Biochemist: Which surface does this nanobody cover on its target, the SUKH-3 immunity protein of a toxin-antitoxin system? Numbering is sequential along each chain, with no antibody scheme.

Target: MDRRELRNILLHTGLSPEAFELEDVHEHVPLPPDFWFLRGSSGGRWEIGLYERGVYDVREIHDTEDAACRALHHALTGRPAPS

Starting binder: EVQLVESGGGLVQPGGSLRLSCAASGFKLFILTTYWVRQAPGKGLEWVSEISLGGRYTKYPDSVKGRFTISRDNAKNTLYLQMNSLRPEDTAVYYCAKGLTLLGPGDFDYRGQGTLVTVSS

The predicted pose of the binder on its target:
Amino acid sequence: MDRRELRNILLHTGLSPEAFELEDVHEHVPLPPDFWFLRGSSGGRWEIGLYERGVYDVREIHDTEDAACRALHHALTGRPAPS
Amino acid sequence: EVQLVESGGGLVQPGGSLRLSCAASGFKLFILTTYWVRQAPGKGLEWVSEISLGGRYTKYPDSVKGRFTISRDNAKNTLYLQMNSLRPEDTAVYYCAKGLTLLGPGDFDYRGQGTLVTVSS
């Protein structure tokens, strides 16, 4: 699963488009005050975490985009991502 | 399905205290910013507290600041409102609501039925 697939899944669950940010795929200008994010990091790894009023709080780091996308889906919905 | 259930309302004398609860099911409540709002008889909705999705920030209007405290229990998936020094003007139906979709496309589609607080002698 990549970020584009994740975006489509999350939008179809009725979640506000402004509740999450996916680097290069689903971003807002201006930034919403609070959201979950998924972004690339050094070493080809992927971060997910919370943004609150200017503060980024990285919660998990994953070795692949697929793993990060599945983790964020679970964080936002409480369910495993579809296969 | 997404469901929010408010409880803890009742009749209380001025100066009294109540603790409201909002239990969520069908989603993790604290993945989004959460709110308490109220509607007094014959009036519109008034925002009365907010807690950010990570819990780092809380916010109150001047009308309740210092008297009301929003809090949460992530393990119980429950939002709370501690109301102290209650006044007759605090009489309202109190609702919890979630996140950016709280008042999103369908405003109050994600609020519960509310809990009535009556402050009277």
């Amino acid at each position: 699963m990549d970020r584009r697939e994740l975006r489509n899944i999350l939008l179809h669950t009725g979640l506000s488009p402004e509740a999450f940010e996916l680097e290069d795929v689903h971003e807002h200008v201006p930034l919403p005050p609070d959201f979950w994010f998924l972004r690339g990091s050094s070493g080809g790894r992927w971060e997910i975490g919370l943004y609150e009023r200017g503060v980024y709080d990285v919660r998990e780091i994953h070795d692949t985009e697929d793993a990060a996308c599945r983790a964020l889906h679970h964080a936002l919905t409480g369910r495993p991502a579809p296969s | 399905e997404v469901q929010l259930v408010e409880s803890g309302g009742g009749l209380v004398q001025p100066g009294g205290s109540l603790r409201l609860s909002c239990a969520a099911s069908g989603f993790k409540l604290f993945i989004l910013t959460t709110y308490w709002v109220r509607q007094a008889p014959g009036k519109g909705l008034e925002w009365v507290s907010e807690i950010s999705l990570g819990g780092r920030y809380t916010k109150y209007p001047d009308s309740v600041k210092g008297r009301f405290t929003i809090s949460r229990d992530n393990a119980k998936n429950t939002l709370y409102l501690q109301m102290n020094s209650l006044r007759p003007e605090d009489t309202a139906v109190y609702y919890c609501a979630k996140g950016l979709t709280l008042l999103g496309p369908g405003d109050f589609d994600y609020r519960g039925q509310g809990t009535l607080v009556t402050v009277s002698s």

Structural biologist: It covers strands bearing target Asp34, Phe35, Trp36, Leu50 and Glu52, plus neighbouring helices and loops. All structures and outcomes here are computed rather than measured, and real binding may differ.

Biochemist: In CDR2, Ser52 and the Gly54 backbone hydrogen-bond to target Glu52. Is S52F+G54I likely to gain or lose affinity?

Structural biologist: Likely to lose it. No reliable binding position emerges; perhaps these bulky, nonpolar replacements crowd the target's carboxylate.

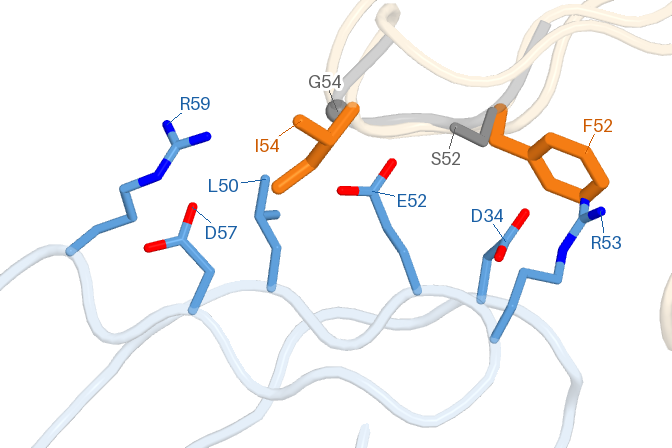
S52F+G54I overlaid on the earlier pose, with old side chains gray, new ones orange, and target residues, including Glu52, blue. In every panel, a dashed line is a polar contact in that particular model; the text follows the consensus of the predictions, so the two can differ.

Biochemist: Leu102 in CDR3 has no consistent contact. How would L102F fare?

Structural biologist: Likely on par with the starting design, which stays. Phenylalanine finds no steady partner either.

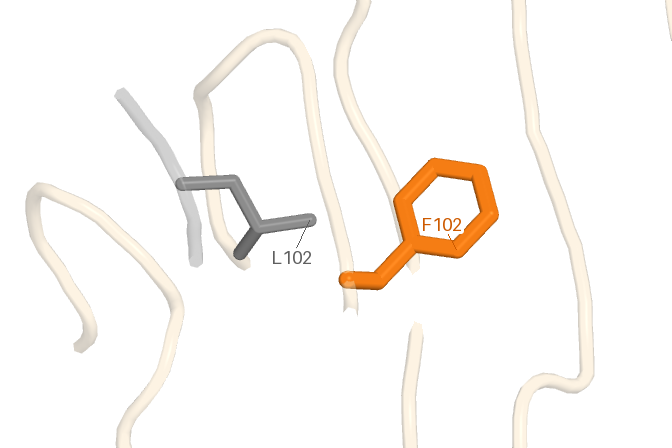
L102F, with the old binder overlaid on the new pose and no target residue nearby.

Biochemist: Binder Glu50 pairs with target Arg53 near the like-charged Asp34, while binder Leu53 rests against target Asp34, Phe35 and Leu50. Does E50Q+L53R send binding up, down or leave it flat?

Structural biologist: Down, in the prediction, with no dependable placement. Removing a salt bridge or burying a charge could each be responsible.

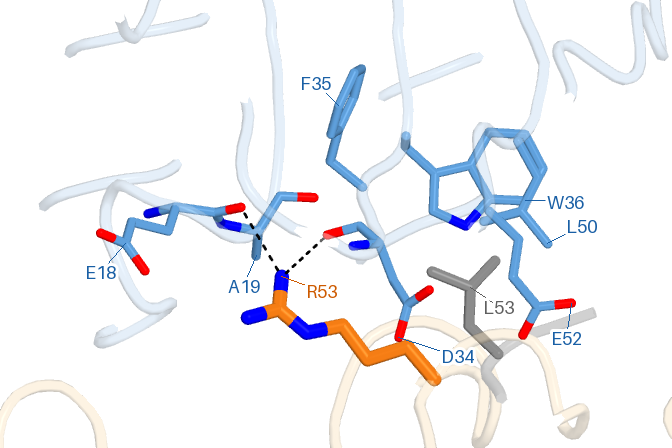
L53R beside target Asp34, Phe35 and Leu50.

Biochemist: Binder Gly54 bonds to target Glu52, and binder Leu100 meets target Ser16, Glu18 and Ala19. How does G54Y+L100Q affect the bound state?

Structural biologist: It is predicted to be destabilised. The geometry is uncertain, so a crowded CDR2 turn and lost leucine packing are only possibilities.

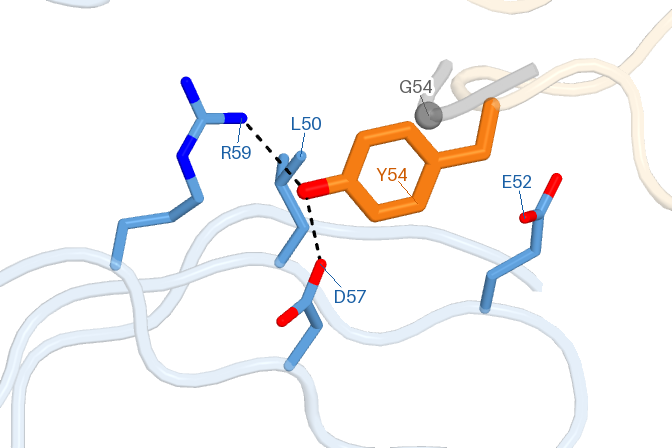
G54Y near target Leu50, Glu52 and Asp57.

Biochemist: Lys28 in CDR1 grazes target His74, Ala75 and Gly78; binder Leu53 sits on target Asp34, Phe35 and Leu50. K28R+L53I: gain, loss or wash?

Structural biologist: A large predicted gain, making this the best design so far. Ile53 keeps that packing and adds a backbone hydrogen bond to target Asp34, while Arg28 also brushes target Leu76 and Thr77. Binder Glu50 no longer sits close to target Asp34, and binder Leu100 leaves target Ala19. Isoleucine's branching may seat the loop better, though either replacement could contribute.

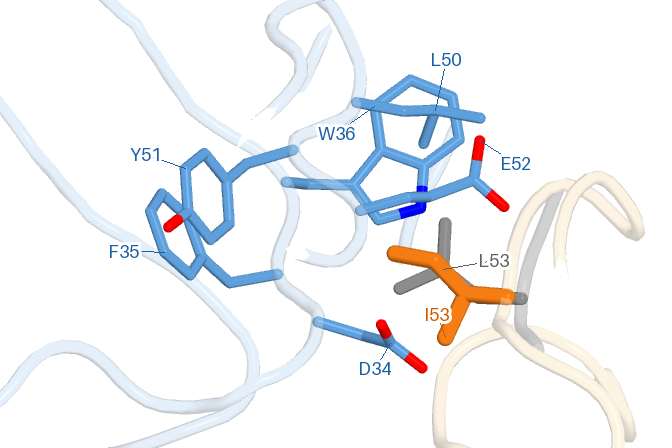
L53I against target Asp34, Phe35 and Leu50.

Biochemist: Ile53 now holds that patch, and the binder's Gly55 backbone bonds to target Glu52. Should I53V+G55K gain or lose affinity?

Structural biologist: It is expected to lose a great deal. The mutant has no convincing placement. Valine may underfill the patch, or lysine may strain a turn suited to glycine.

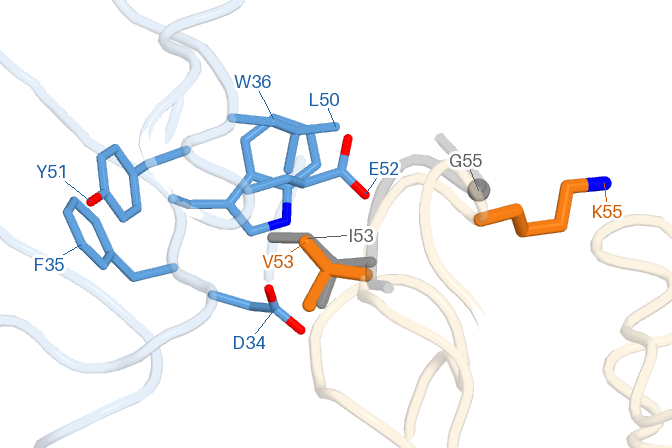
I53V+G55K near target Phe35, Leu50 and Glu52.

Biochemist: Binder Arg28 skims target His74 through Gly78. How would R28H compare with the best design so far?

Structural biologist: Likely worse. Histidine brushes only target Ala75 and Leu76, suggesting that reach or positive charge matters at this helix end.

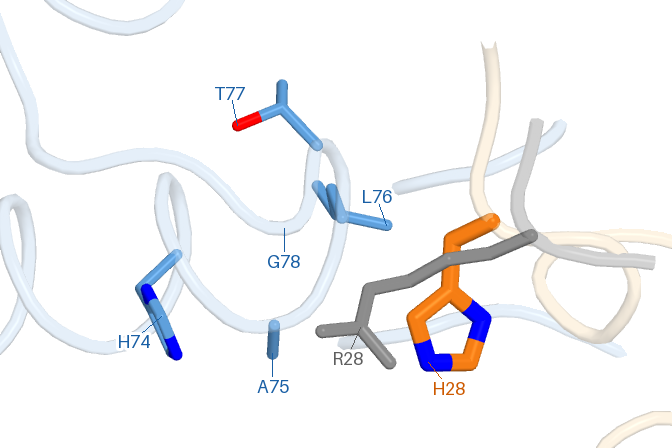
R28H beside target His74 through Gly78.

Biochemist: Binder Ile53 and Gly54 make backbone bonds to target Asp34 and Glu52, respectively. Up, down or flat for I53L+G54A?

Structural biologist: Predicted binding is sharply down, and the arrangement becomes unreliable. Leucine fits in the starting design, so I suspect alanine's methyl adds strain, but this pair cannot establish that.

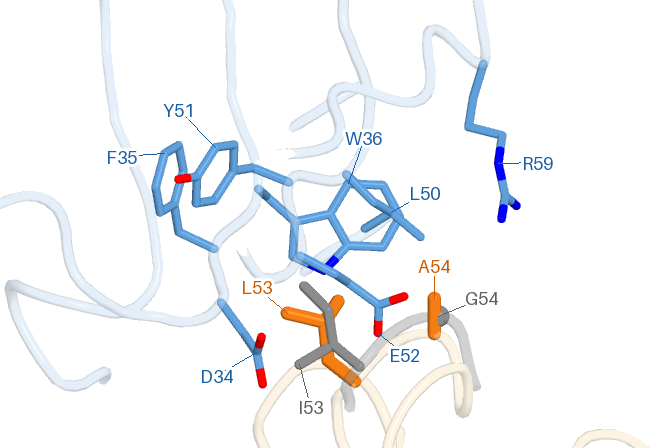
I53L+G54A near target Asp34, Leu50 and Glu52.

Biochemist: In CDR1, Ile31 leans on target Leu76, and Leu32 on target Ala19. What does I31V+L32Y do to the bound state?

Structural biologist: It is modelled as stabilised, and both replacements carry forward. Val31 retains its partner, while Tyr32 lies against target Leu15 and Ser16 and hydrogen-bonds to the latter's backbone. Binder Thr101 gains target Pro33 as binder Leu100 loses target Glu18. A ring with a polar tip plausibly suits this loop, although valine may help too.

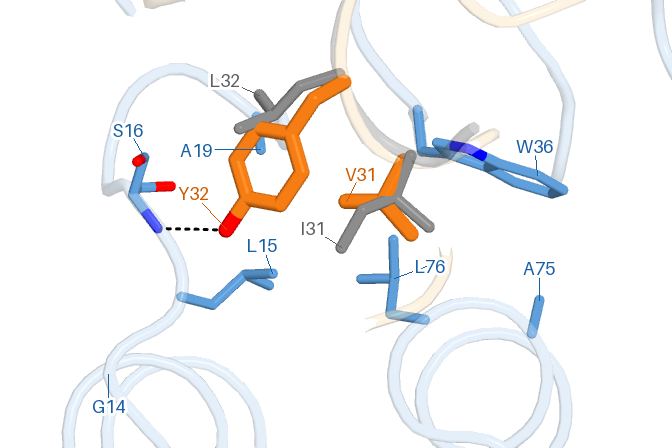
I31V+L32Y with target Leu15, Ser16, Ala19 and Leu76.

Biochemist: Binder Thr33 hydrogen-bonds to target Asp34; binder Arg56 holds target Glu52 by a salt bridge and a backbone bond. Quick check on T33R+R56H: gain, loss or wash?

Structural biologist: A heavy predicted loss. Arg33 meets target Pro33 and Asp34 without the hydrogen bond, and approaches target Arg53. His56 still bonds to target Glu52, but without a salt bridge. Repulsion and lost charge pairing may both hurt.

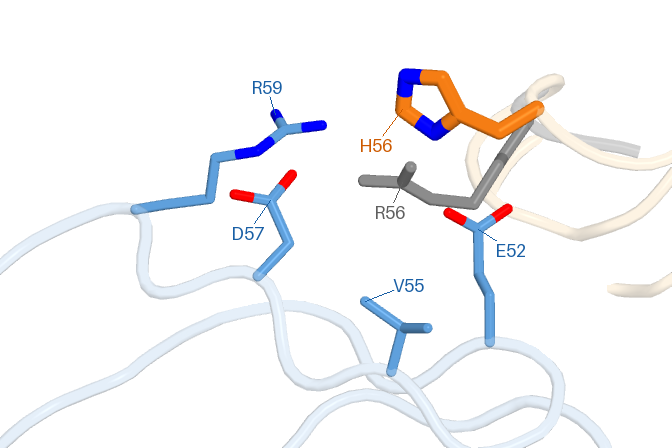
R56H near target Glu52, Val55 and Asp57.

Biochemist: Gly104 in CDR3 has no lasting contact. Is G104S likely to gain or lose affinity?

Structural biologist: Likely to lose it. Serine also lacks a partner. Binder Phe30 gains a backbone bond to target Trp36 and binder Thr101 leaves target Pro33, which gives no clear explanation.

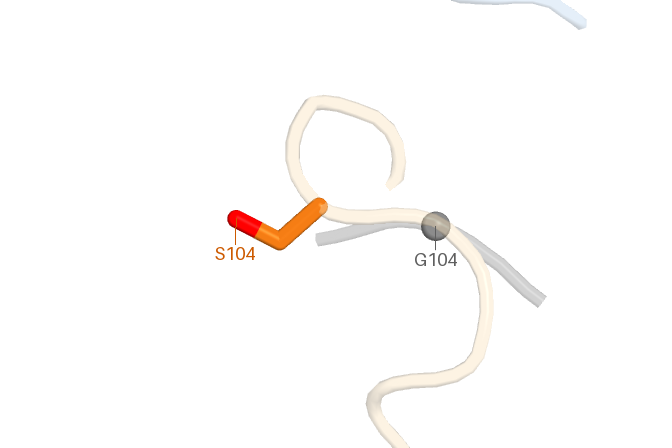
G104S, with the old binder overlaid on the new pose and no target residue in range.

Biochemist: Binder Arg28 now bonds to target Ala75's backbone and contacts target Thr77 and Gly78; binder Tyr32 covers target Leu15 and Ser16. How would R28S+Y32R fare?

Structural biologist: Likely far worse than the best design so far. No trustworthy complex emerges, perhaps because CDR1 gives up both its long reach and its ring packing.

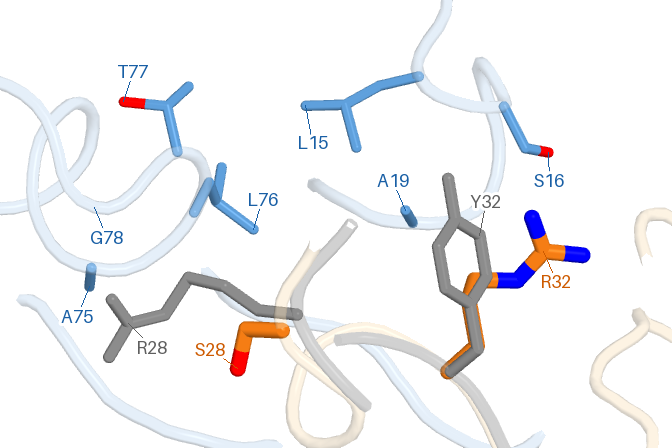
R28S+Y32R with target Leu15, Ser16 and Ala75 through Gly78.

Biochemist: R28N alone replaces that arginine at the target's helix end. Up, down or flat?

Structural biologist: Down, as computed. Asn28 only grazes target Ala75 and Leu76, and binder Tyr32 loses its hydrogen bond. Like histidine, asparagine probably lacks the length or charge for this site.

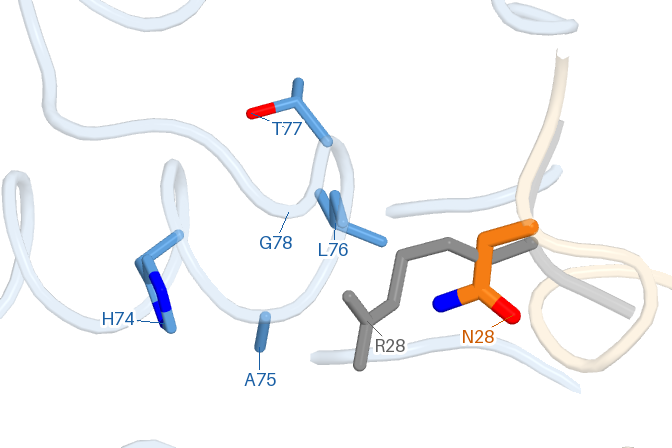
R28N beside target Ala75 and Leu76.

Biochemist: Binder Ile53 contacts target Asp34, Phe35, Leu50 and Glu52; binder Leu102 now skims target Pro30 and Pro33. How would you characterise the bound state with I53L+L102F?

Structural biologist: Predicted to be destabilised. Leu53 trades target Glu52 for Trp36, Phe102 has no steady contact, and binder Tyr32 loses its hydrogen bond. Since L102F alone looks neutral in the starting design, the shape at position 53 is the likelier cause.

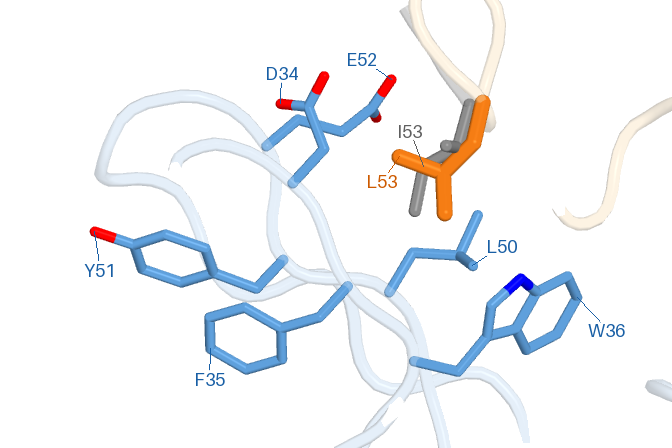
I53L among target Phe35, Trp36, Leu50 and Glu52.

Biochemist: Asp109 in CDR3 just brushes target Ser16. Should D109W gain or lose affinity?

Structural biologist: Likely neither; affinity is expected to hold, and the mutant is not kept. Tryptophan finds no regular partner. Binder Tyr32 loses its hydrogen bond and its contact with target Leu15, and binder Thr101 leaves target Pro33, so these interactions may be dispensable.

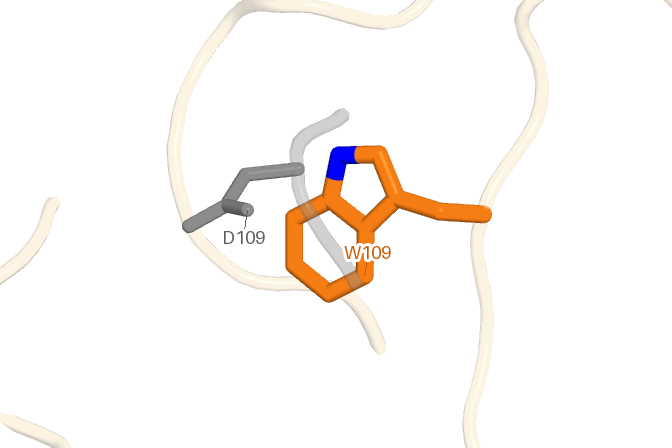
D109W, with the old binder overlaid on the new pose and no target residue close by.

Biochemist: The binder's Gly54 and Gly55 backbones both bond to target Glu52. Were it to carry G54Y+G55R, how would it fare?

Structural biologist: Likely much worse, with no credible docking. Glycine allows backbone angles that other residues resist, and this turn may need them.

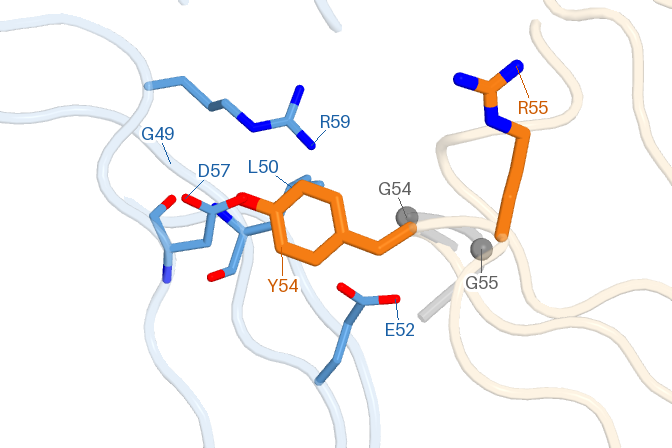
G54Y+G55R overlaid on the earlier pose, near target Leu50, Glu52 and Asp57.

Biochemist: Phe30 in CDR1 makes only glancing contact with target Trp36. Up, down or flat for F30N?

Structural biologist: Up, by prediction, giving a new best design so far. The Asn30 backbone hydrogen-bonds to target Trp36. A smaller polar side chain may let the loop settle, but that bond also appears with G104S, so it cannot be the whole explanation.

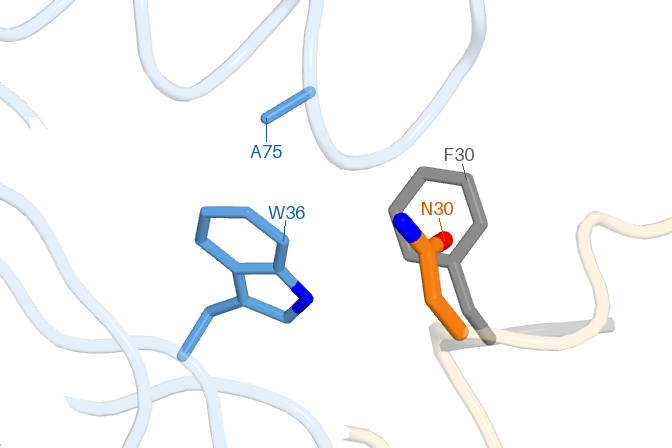
F30N near target Trp36 and Ala75.

Biochemist: Binder Leu102 now rests on target Glu18, while binder Leu103 has no stable partner. L102F+L103Y: gain, loss or wash?

Structural biologist: A predicted wash, so both leucines stay. Phe102 contacts target Glu18, Pro32 and Pro33, and Tyr103 also reaches that last proline. This extra packing apparently adds little.

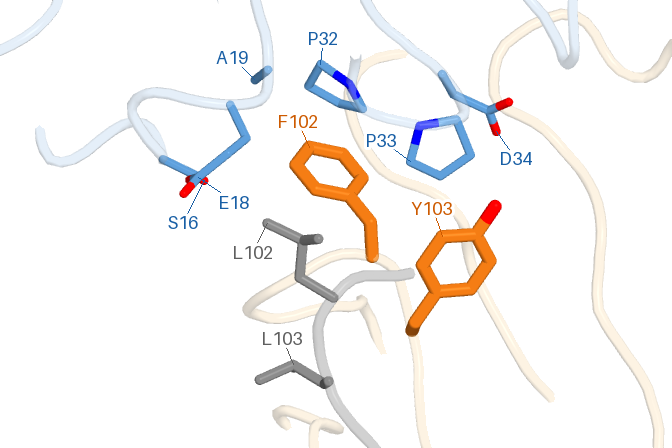
L102F+L103Y beside target Glu18, Pro32 and Pro33.

Biochemist: Which design comes out best overall?

Structural biologist: The one carrying K28R+F30N+I31V+L32Y+L53I. It is predicted to bind far better than the start, with moderate confidence in its interface.

Final binder: EVQLVESGGGLVQPGGSLRLSCAASGFRLNVYTTYWVRQAPGKGLEWVSEISIGGRYTKYPDSVKGRFTISRDNAKNTLYLQMNSLRPEDTAVYYCAKGLTLLGPGDFDYRGQGTLVTVSS

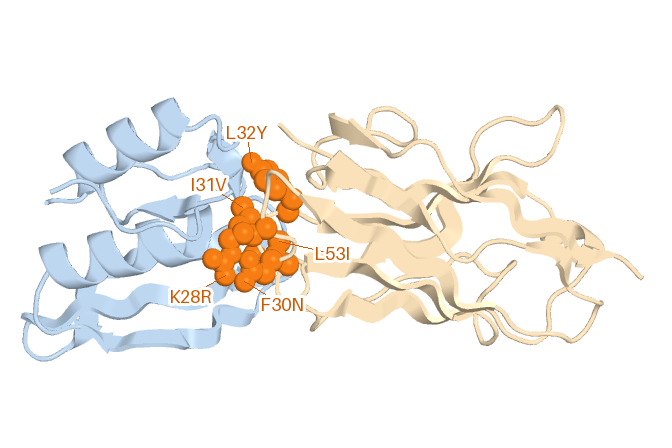
The final complex, with the target pale blue, the binder pale orange and the replaced side chains as orange spheres.

Biochemist: So what does this target want from a binder?

Structural biologist: The predictions favor a CDR2 that surrounds target Glu52 with a small polar Ser52, glycines at 54 and 55, and a positive Arg56, while branched Ile53 covers target Phe35 and Leu50. Binder Thr33 offers a hydrogen bond to target Asp34, and binder Glu50 and Tyr57 meet target Arg53.

In CDR1, they favor a long, positive Arg28 at the helix end, a small polar Asn30 by target Trp36, and the Val31 and Tyr32 pair, giving nonpolar contact with target Leu76 and a ring against target Leu15 and Ser16.

They argue against shortening binder Arg28, crowding the glycine turn, or placing positive charge at binder positions 33 or 53, although the latter two warnings rest on paired replacements. Larger aromatics at the CDR3 positions tried bring no expected benefit.